The starting design is a 75-residue minibinder that lays three strands and their adjoining loops against a largely helical face of its target, the bacterial protein TsaB (tRNA threonylcarbamoyltransferase complex dimerization subunit).

Target sequence: MTHNPLVLAIETSSRIGSVAIAVGKNILAETIFSAPIRHSAEIFTAIGDILDRFSRKPCNIEQIHISAGPGSFTGLRISVTLAKTMHLANAAKIIAVDTLDVIAANANDYIKEKNTTTASHSESSCSHLAHGQVEDQPGKDSPEKIATIVDAKRGHFFIAAYQRNTSSTQGTDNNGTWKKIFPDSLMTAPQFLKQFAHDEHPIWLLGDGLLYYKDIFKADTVRFMDEKYWSPRASNVLLLGSEKALANKFEDPLTLTPNYLLRPDIKIKTR

Starting design: MKLVSAMKLPGLIQIELVDPNDNGDEDSIRPVVAIKESEDGDEFEVKQLVKDEDYEELDEEEEEEVKALAKEFDR

Structure prediction before any mutation:
């Protein structure tokens, strides 16, 4: 008998937080927090409300999927503590995913929306133009290389880069469409541009590091996805986490630790 | 310490605390767990499940405050 677990996914590694629930891979709902940065105030109400909608309780959660960084000091502490707590209380299994990979998964949504928009304009489109315009070249209008950008402070960024898998080799259309070709690295914008700003094919950028620093990444061969694709989302934590769960890559609750961007500045409570 | 939010789980309560003297810095949030010592009692043991070299552990006074918050939340 195949069992489809109740899964809770948490995204608190970045500025905008969210939670999602699923049965197996079937996402039932996602709630995006209303106040940026203040995840601690919203997270438990959001979990309670989303579970209540489907007549479930926190004790029914069988897997918890979290983004484990790189990311916000306090946001990661919240999600890692919650994952350990649910393991302690329910024997829930823990999946941790890389925040940069979660952001990269948003590119799938961009491609889906772009394809829908292109299809809706195809009747009025001059895609068989005599004008010599190249509006129907998929490689130019569709991202083939992307990079995810997270602010690591002090002029540095955590960056990973991905190449789109061409088509028919695999069965899944989710994050199986992006192959990580450059591992999570600490870089400055000039270092990134030197390595990736090439003339032949543009690289597309997304990620919350662009919120204040988009301009220093501008170059002729650099494109930007819309800001709505920059924040990691719990639904993509869940989708990436489901692939890891199928591969039996559960975390050890005793050794799981946050992947912080920078060491936190801790105020000494006794002075 | 002040309770920001909490959630009941079997035999324990997950609690998010803040120091009220903080300027609202998100870094001041301290996730703790209050573990019920017995099924019939109202006593709790307090733990921090994530320990960072840069964070101070709760002292005895703070632990007693958290136990009191857990008892109130559990009612």
């Amino acid at each position: 008998m195949t069992h489809n677990p109740l899964v809770l996914a948490i995204e608190t590694s970045s500025r905008i937080g969210s939670v999602a629930i699923a049965v197996g891979k079937n996402i039932l709902a996602e709630t995006i927090f209303s106040a940026p940065i203040r995840h601690s105030a919203e997270i438990f109400t959001a979990i309670g409300d989303i579970l209540d909608r489907f007549s479930r309780k926190p004790c029914n959660i069988e897997q918890i999927h979290i983004s484990a960084g790189p990311g916000s000091f306090t946001g990661l502490r919240i999600s890692v503590t919650l994952a350990k707590t649910m393991h302690l209380a329910n024997a829930a299994k823990i999946i941790a995913v890389d925040t940069l990979d979660v952001i990269a998964a948003n590119a799938n949504d961009y491609i889906k929306e772009k394809n829908t928009t292109t299809a809706s304009h195809s009747e009025s489109s001059c895609s068989h133009l005599a004008h010599g315009q190249v509006e129907d070249q998929p490689g130019k209008d569709s991202p083939e290389k992307i990079a995810t950008i997270v602010d690591a402070k002090r002029g540095h960024f955590f960056i990973a880069a991905y190449q789109r898998n061409t088509s028919s080799t695999q069965g899944t259309d989710n994050n199986g469409t992006w192959k990580k070709i450059f591992p999570d690295s600490l870089m400055t914008a000039p270092q990134f541009l030197k390595q990736f700003a090439h003339d032949e094919h543009p690289i597309w950028l997304l990620g919350d590091g662009l919120l204040y620093y988009k301009d220093i990444f501008k170059a002729d061969t650099v494109r930007f996805m819309d800001e709505k694709y920059w924040s990691p989302r719990a639904s993509n934590v869940l989708l990436l986490g489901s692939e890891k769960a199928l591969a039996n890559k559960f975390e050890d609750p005793l050794t799981l630790t946050p992947n912080y961007l920078l060491r936190p500045d801790i105020k000494i409570k006794t002075r | 310490m002040k309770l920001v939010s909490a959630m009941k789980l079997p035999g324990l309560i997950q609690i998010e605390l803040v120091d009220p003297n903080d300027n609202g810095d998100e870094d001041s949030i301290r996730p703790v767990v209050a573990i019920k010592e017995s099924e019939d009692g109202d006593e709790f043991e307090v733990k921090q499940l994530v320990k960072d070299e840069d964070y101070e552990e709760l002292d005895e006074e703070e632990e007693e405050e958290v136990k009191a918050l857990a008892k109130e939340f559990d009612r």

Binder residues M7, Q14 and E16 gather around target F44, while L9 and L12 cover target T85 and A89. Binder D52 and D54 form salt bridges with target R77 and R263, respectively. Every structure and outcome here is computed, with nothing measured in a lab. Each variant is made from, and compared with, the best design so far, called the working design.

Is the interaction with the target likely to be reinforced by M7V and L58E?

Prediction: No, it is likely to be greatly undermined. Binder M7 rests on target F44 and P58, while binder L58 has no stable contact. A short, branched valine may lack methionine's reach, but the variant cannot be placed reliably on the target, and either edit could be responsible.

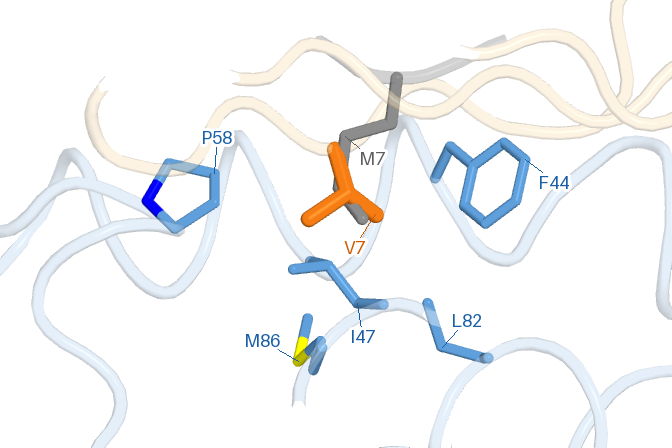
M7V is overlaid on the earlier pose near target F44, I47 and P58, with the old side chain gray, the new one orange and target residues blue. Dashes in these pictures mark polar contacts in a single prediction; the discussion ignores those that don't recur across predictions.

Does the binder bind the target better with N23D and D59T?

Prediction: Yes, it is expected to bind better. Neither loop position holds a contact before or after. However, binder G24 gains a backbone hydrogen bond to target R38, while binder D27 loses a hydrogen bond to target T74. The new negative charge at 23 may draw its loop toward the arginine, though the edits are not tested separately. Both enter the working design.

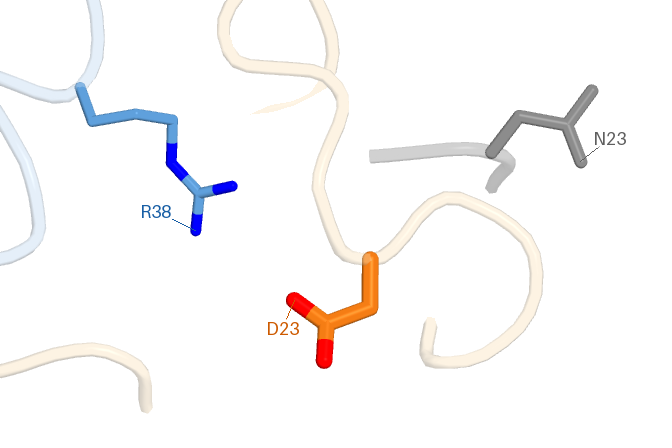
N23D is shown beside target R38.

If P20I and T59D were made, would binding suffer?

Prediction: Yes, modelled binding would suffer. Both positions stay off the target, yet the bond from binder G24 to target R38 disappears, as does binder E26's contact with target I37. An indirect effect on the loop is plausible.

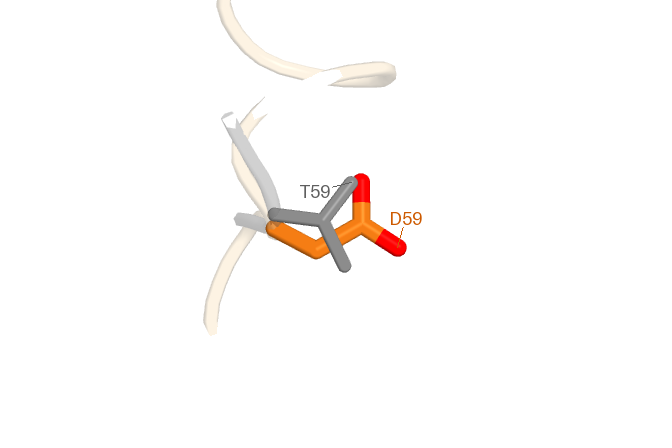
T59D is shown, with no target residue close enough to draw.

Is binding lost with T59D and E62D?

Prediction: Yes, computed binding declines. Neither loop position 59 nor helix position 62 engages the target in either form. Binder G24 again loses its bond, and binder E26 lets go of target R38 and H39, but the contacts do not reveal why.

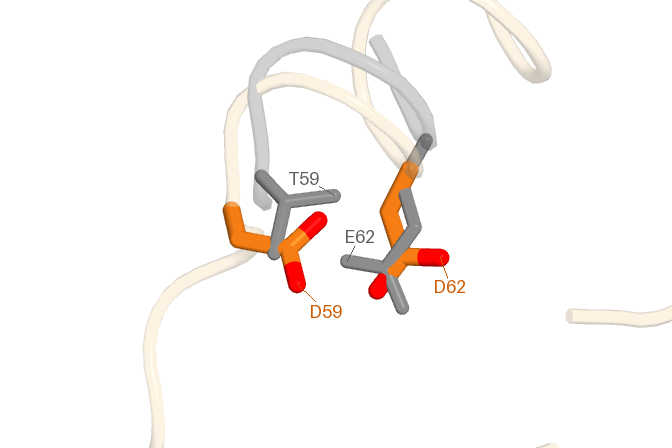
T59D and E62D are shown, with no target residue nearby.

Are M7Y and K8W likely to reinforce the interaction?

Prediction: No, they are likely to weaken it severely. Binder Y7 keeps methionine's contacts with target F44 and I47 and trades P58 for L82 and M86. Binder W8 loses lysine's glancing touch on target P58. Nearby, binder V4 and P10 come away from target A41 and C59, so the added bulk may displace the first strand.

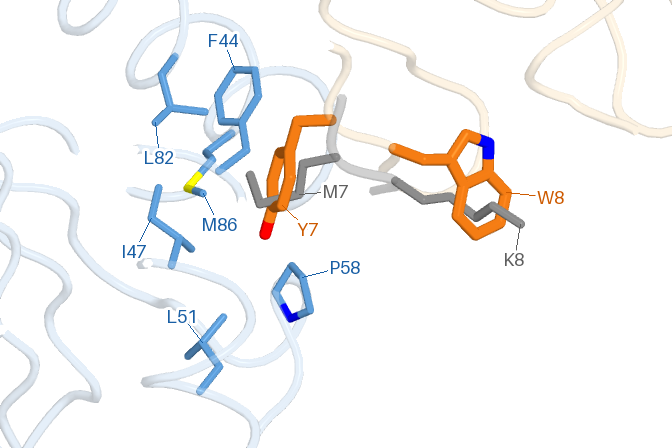
M7Y and K8W are shown with target F44, I47, P58, L82 and M86.

Does the binder bind better with P20I and E62D?

Prediction: No, it is predicted to bind worse. Neither site contacts the target before or after, but the bond from binder G24 to target R38 goes once more. Every pairing of P20I, T59D and E62D has now lost that bond and fared worse, so no single edit explains the pattern.

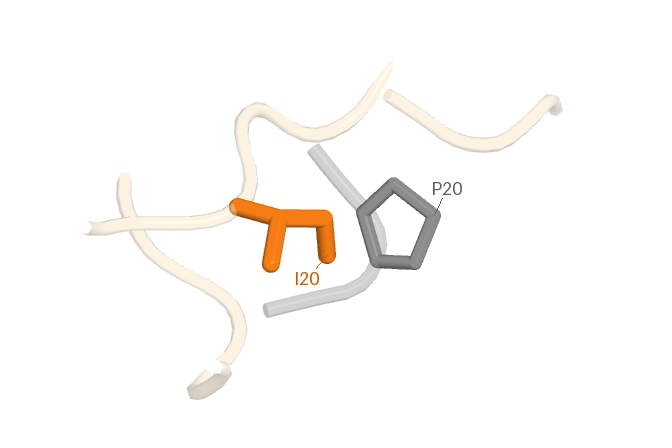
P20I is shown, with no target residue within drawing range.

Would binding suffer if L12I and Q14Y were made?

Prediction: Yes, it is expected to suffer. Binder I12 covers target T85, L88 and A89, just as leucine does. Binder Y14 stays on target F44 and reaches T81 and L82, exchanging glutamine's hydrogen bond to T85 for one to the I78 backbone. Accommodating the ring may carry a cost elsewhere, since binder E26 loses target R38 and H39.

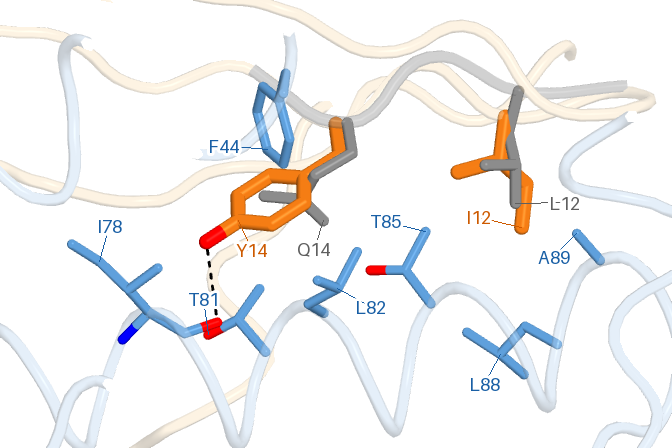
L12I and Q14Y are shown with target F44, I78, T81, L82, T85, L88 and A89.

Is binding lost with L12G and E16L?

Prediction: No, there is a large gain in predicted binding. Binder L12 had covered target T85, L88 and A89, and binder E16 had lain against target S40, F44 and I78. Neither replacement keeps a steady contact. Their neighbours take over: binder I13 meets target L88 and A89, I15 meets target F44, T81 and L82, and L17 occupies E16's former site.

This suggests that the second strand slips by one residue, presenting hydrophobic side chains to a greasy surface where polar Q14 and charged E16 had sat. Glycine's flexibility may permit the shift, but the credit belongs to the pair. Both edits join the working design.

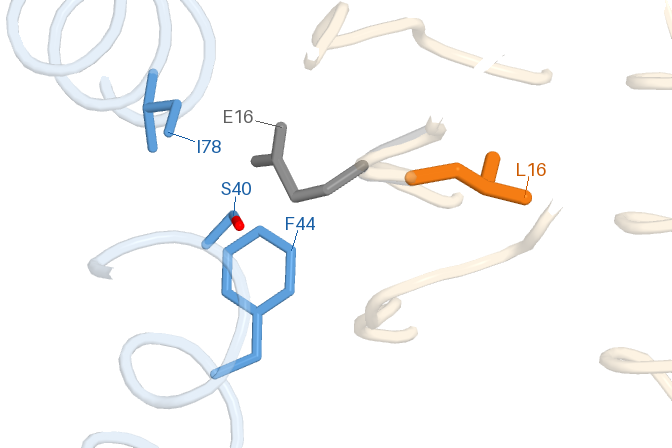
E16L is shown with target S40, F44 and I78.

Is the interaction likely to be reinforced by S5D and E53D?

Prediction: No, it is likely left as is. Binder position 5 stays against target F44 and swaps a hydrogen bond to the target's S40 backbone for one to T45, perhaps an even trade. Shortening binder E53 removes only a marginal contact with target R263.

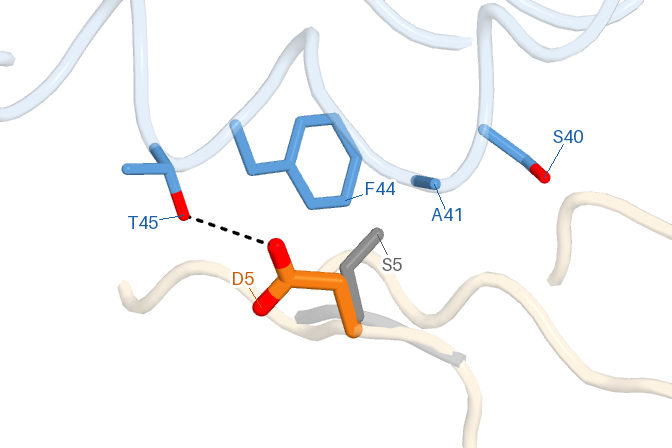
S5D is shown with target S40, A41, F44 and T45.

Does the binder hold the target better with E56Q and E57D?

Prediction: No, modelled binding is about the same. These loop positions make no lasting contact in either form, which may be why mild edits pass unnoticed.

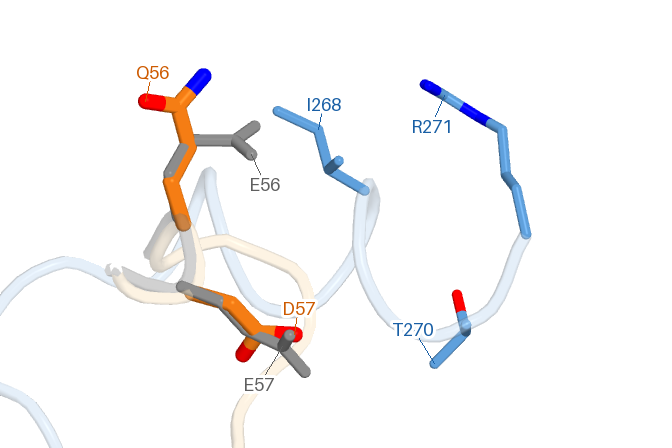
E56Q and E57D are shown with target I268, T270 and R271.

If I15K and E26D were made, would binding suffer?

Prediction: Yes, computed binding would drop. Binder K15 retains isoleucine's contacts and adds a hydrogen bond to target T81, but brings a charge beside hydrophobic target F44 and L82. The shorter binder D26 bonds to target S40 and T74 but gives up glutamate's contacts with I37, R38 and H39. Either change could account for the decline.

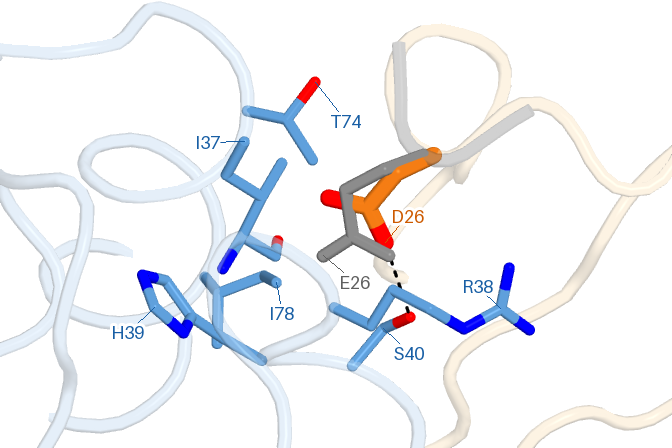
E26D is shown with target I37, R38, H39, S40 and T74.

Is binding lost with L17F and I29S?

Prediction: Yes, it is expected to decline. Binder F17 adds target I43 to leucine's contacts with S40, F44 and I78, and binder S29 replaces packing against target S40 with a hydrogen bond. Binder P31 loses target I78. The ring may crowd this patch, or serine may cover it less well.

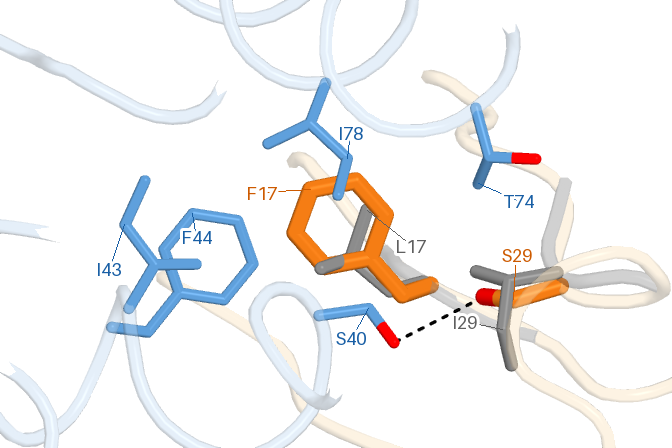
L17F and I29S are shown with target S40, I43, F44, T74 and I78.

Are S5D and V50I likely to reinforce the interaction?

Prediction: No, they likely leave it much the same. Binder D5 loses serine's hydrogen bond but remains on target F44. Binder I50 keeps valine's contacts with target V80 and P258 and trades T81 for R77, suggesting room for either branched side chain.

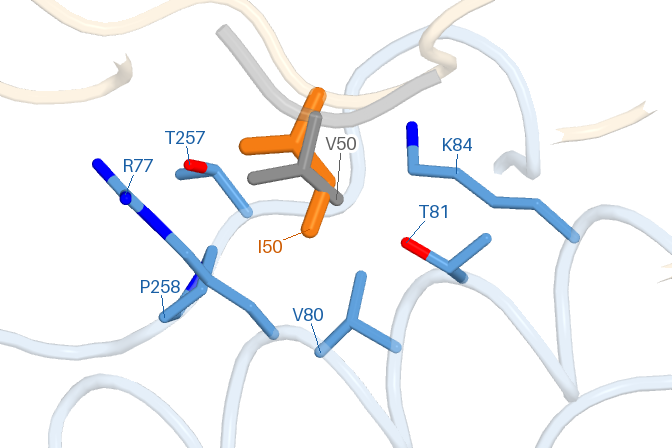
V50I is shown with target R77, V80, T81 and P258.

Does the binder bind better with S5L and Y55W?

Prediction: No, predicted binding is far worse. In the working design, binder S5 bonds to the backbone of target S40, and binder Y55 leans on target R77. Leucine's side chain cannot hydrogen bond and tryptophan needs more room, but no dependable bound arrangement emerges to test either explanation.

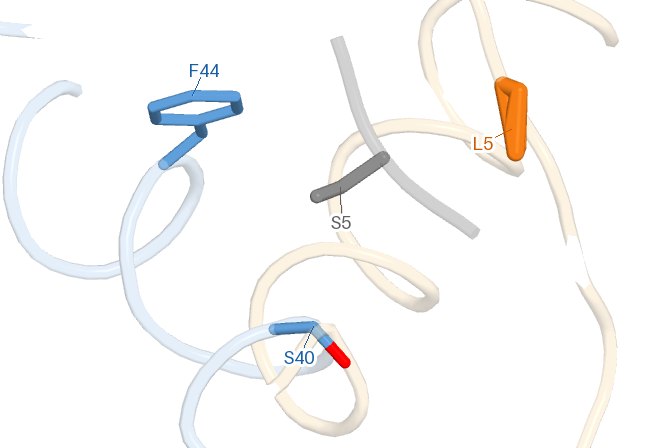
S5L is overlaid on the earlier pose beside target S40 and F44.

Would binding suffer if P20I and T59D were made in the present working design?

Prediction: No, it is expected to hold steady. Both sites remain off the target, and this time binder G24 keeps its bond to target R38. The same pair was harmful earlier, so the rearranged strand may make the interface more tolerant.

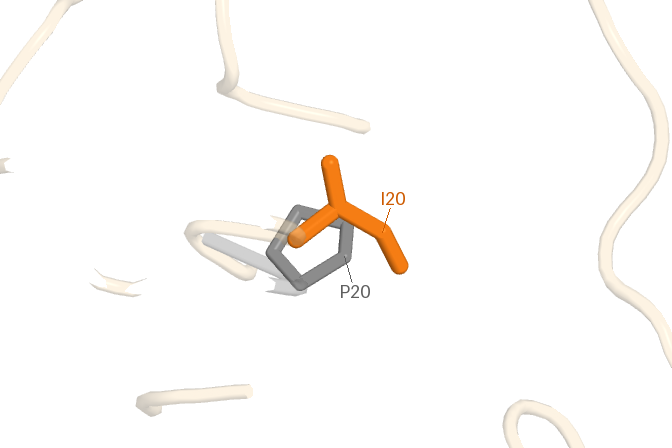
P20I is shown, with no target residue close by.

The best design overall carries L12G, E16L, N23D and D59T. It is predicted to bind far better than the starting design, with a confidently modelled interface.

Final design: MKLVSAMKLPGGIQILLVDPNDDGDEDSIRPVVAIKESEDGDEFEVKQLVKDEDYEELTEEEEEEVKALAKEFDR

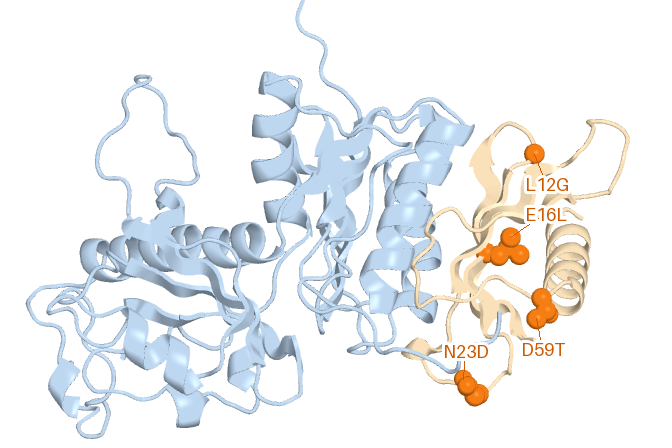
The final complex shows the target in pale blue and the binder in pale orange, with side chains that differ from the start as orange spheres.

What does this target want from a binder? The predictions favor an aliphatic row, binder I13, I15 and L17, across target F44, I78, L82, L88 and A89, flanked by binder M7, L9 and P31. Around it they favor polar anchors: the binder's G24 backbone and a long, acidic E26 against target R38 to S40, and binder D52 against target R77 and Y260. Binder position 5 accepts a small polar serine or aspartate, and position 50 accepts valine or isoleucine.

Because the edits come in pairs, the cautions are tentative. The predictions disfavor variants with a charge at binder position 15, aromatic rings at 14 or 17, shorter side chains at 26 or 29, valine or tyrosine in place of M7, or added bulk at 5 and 55 together.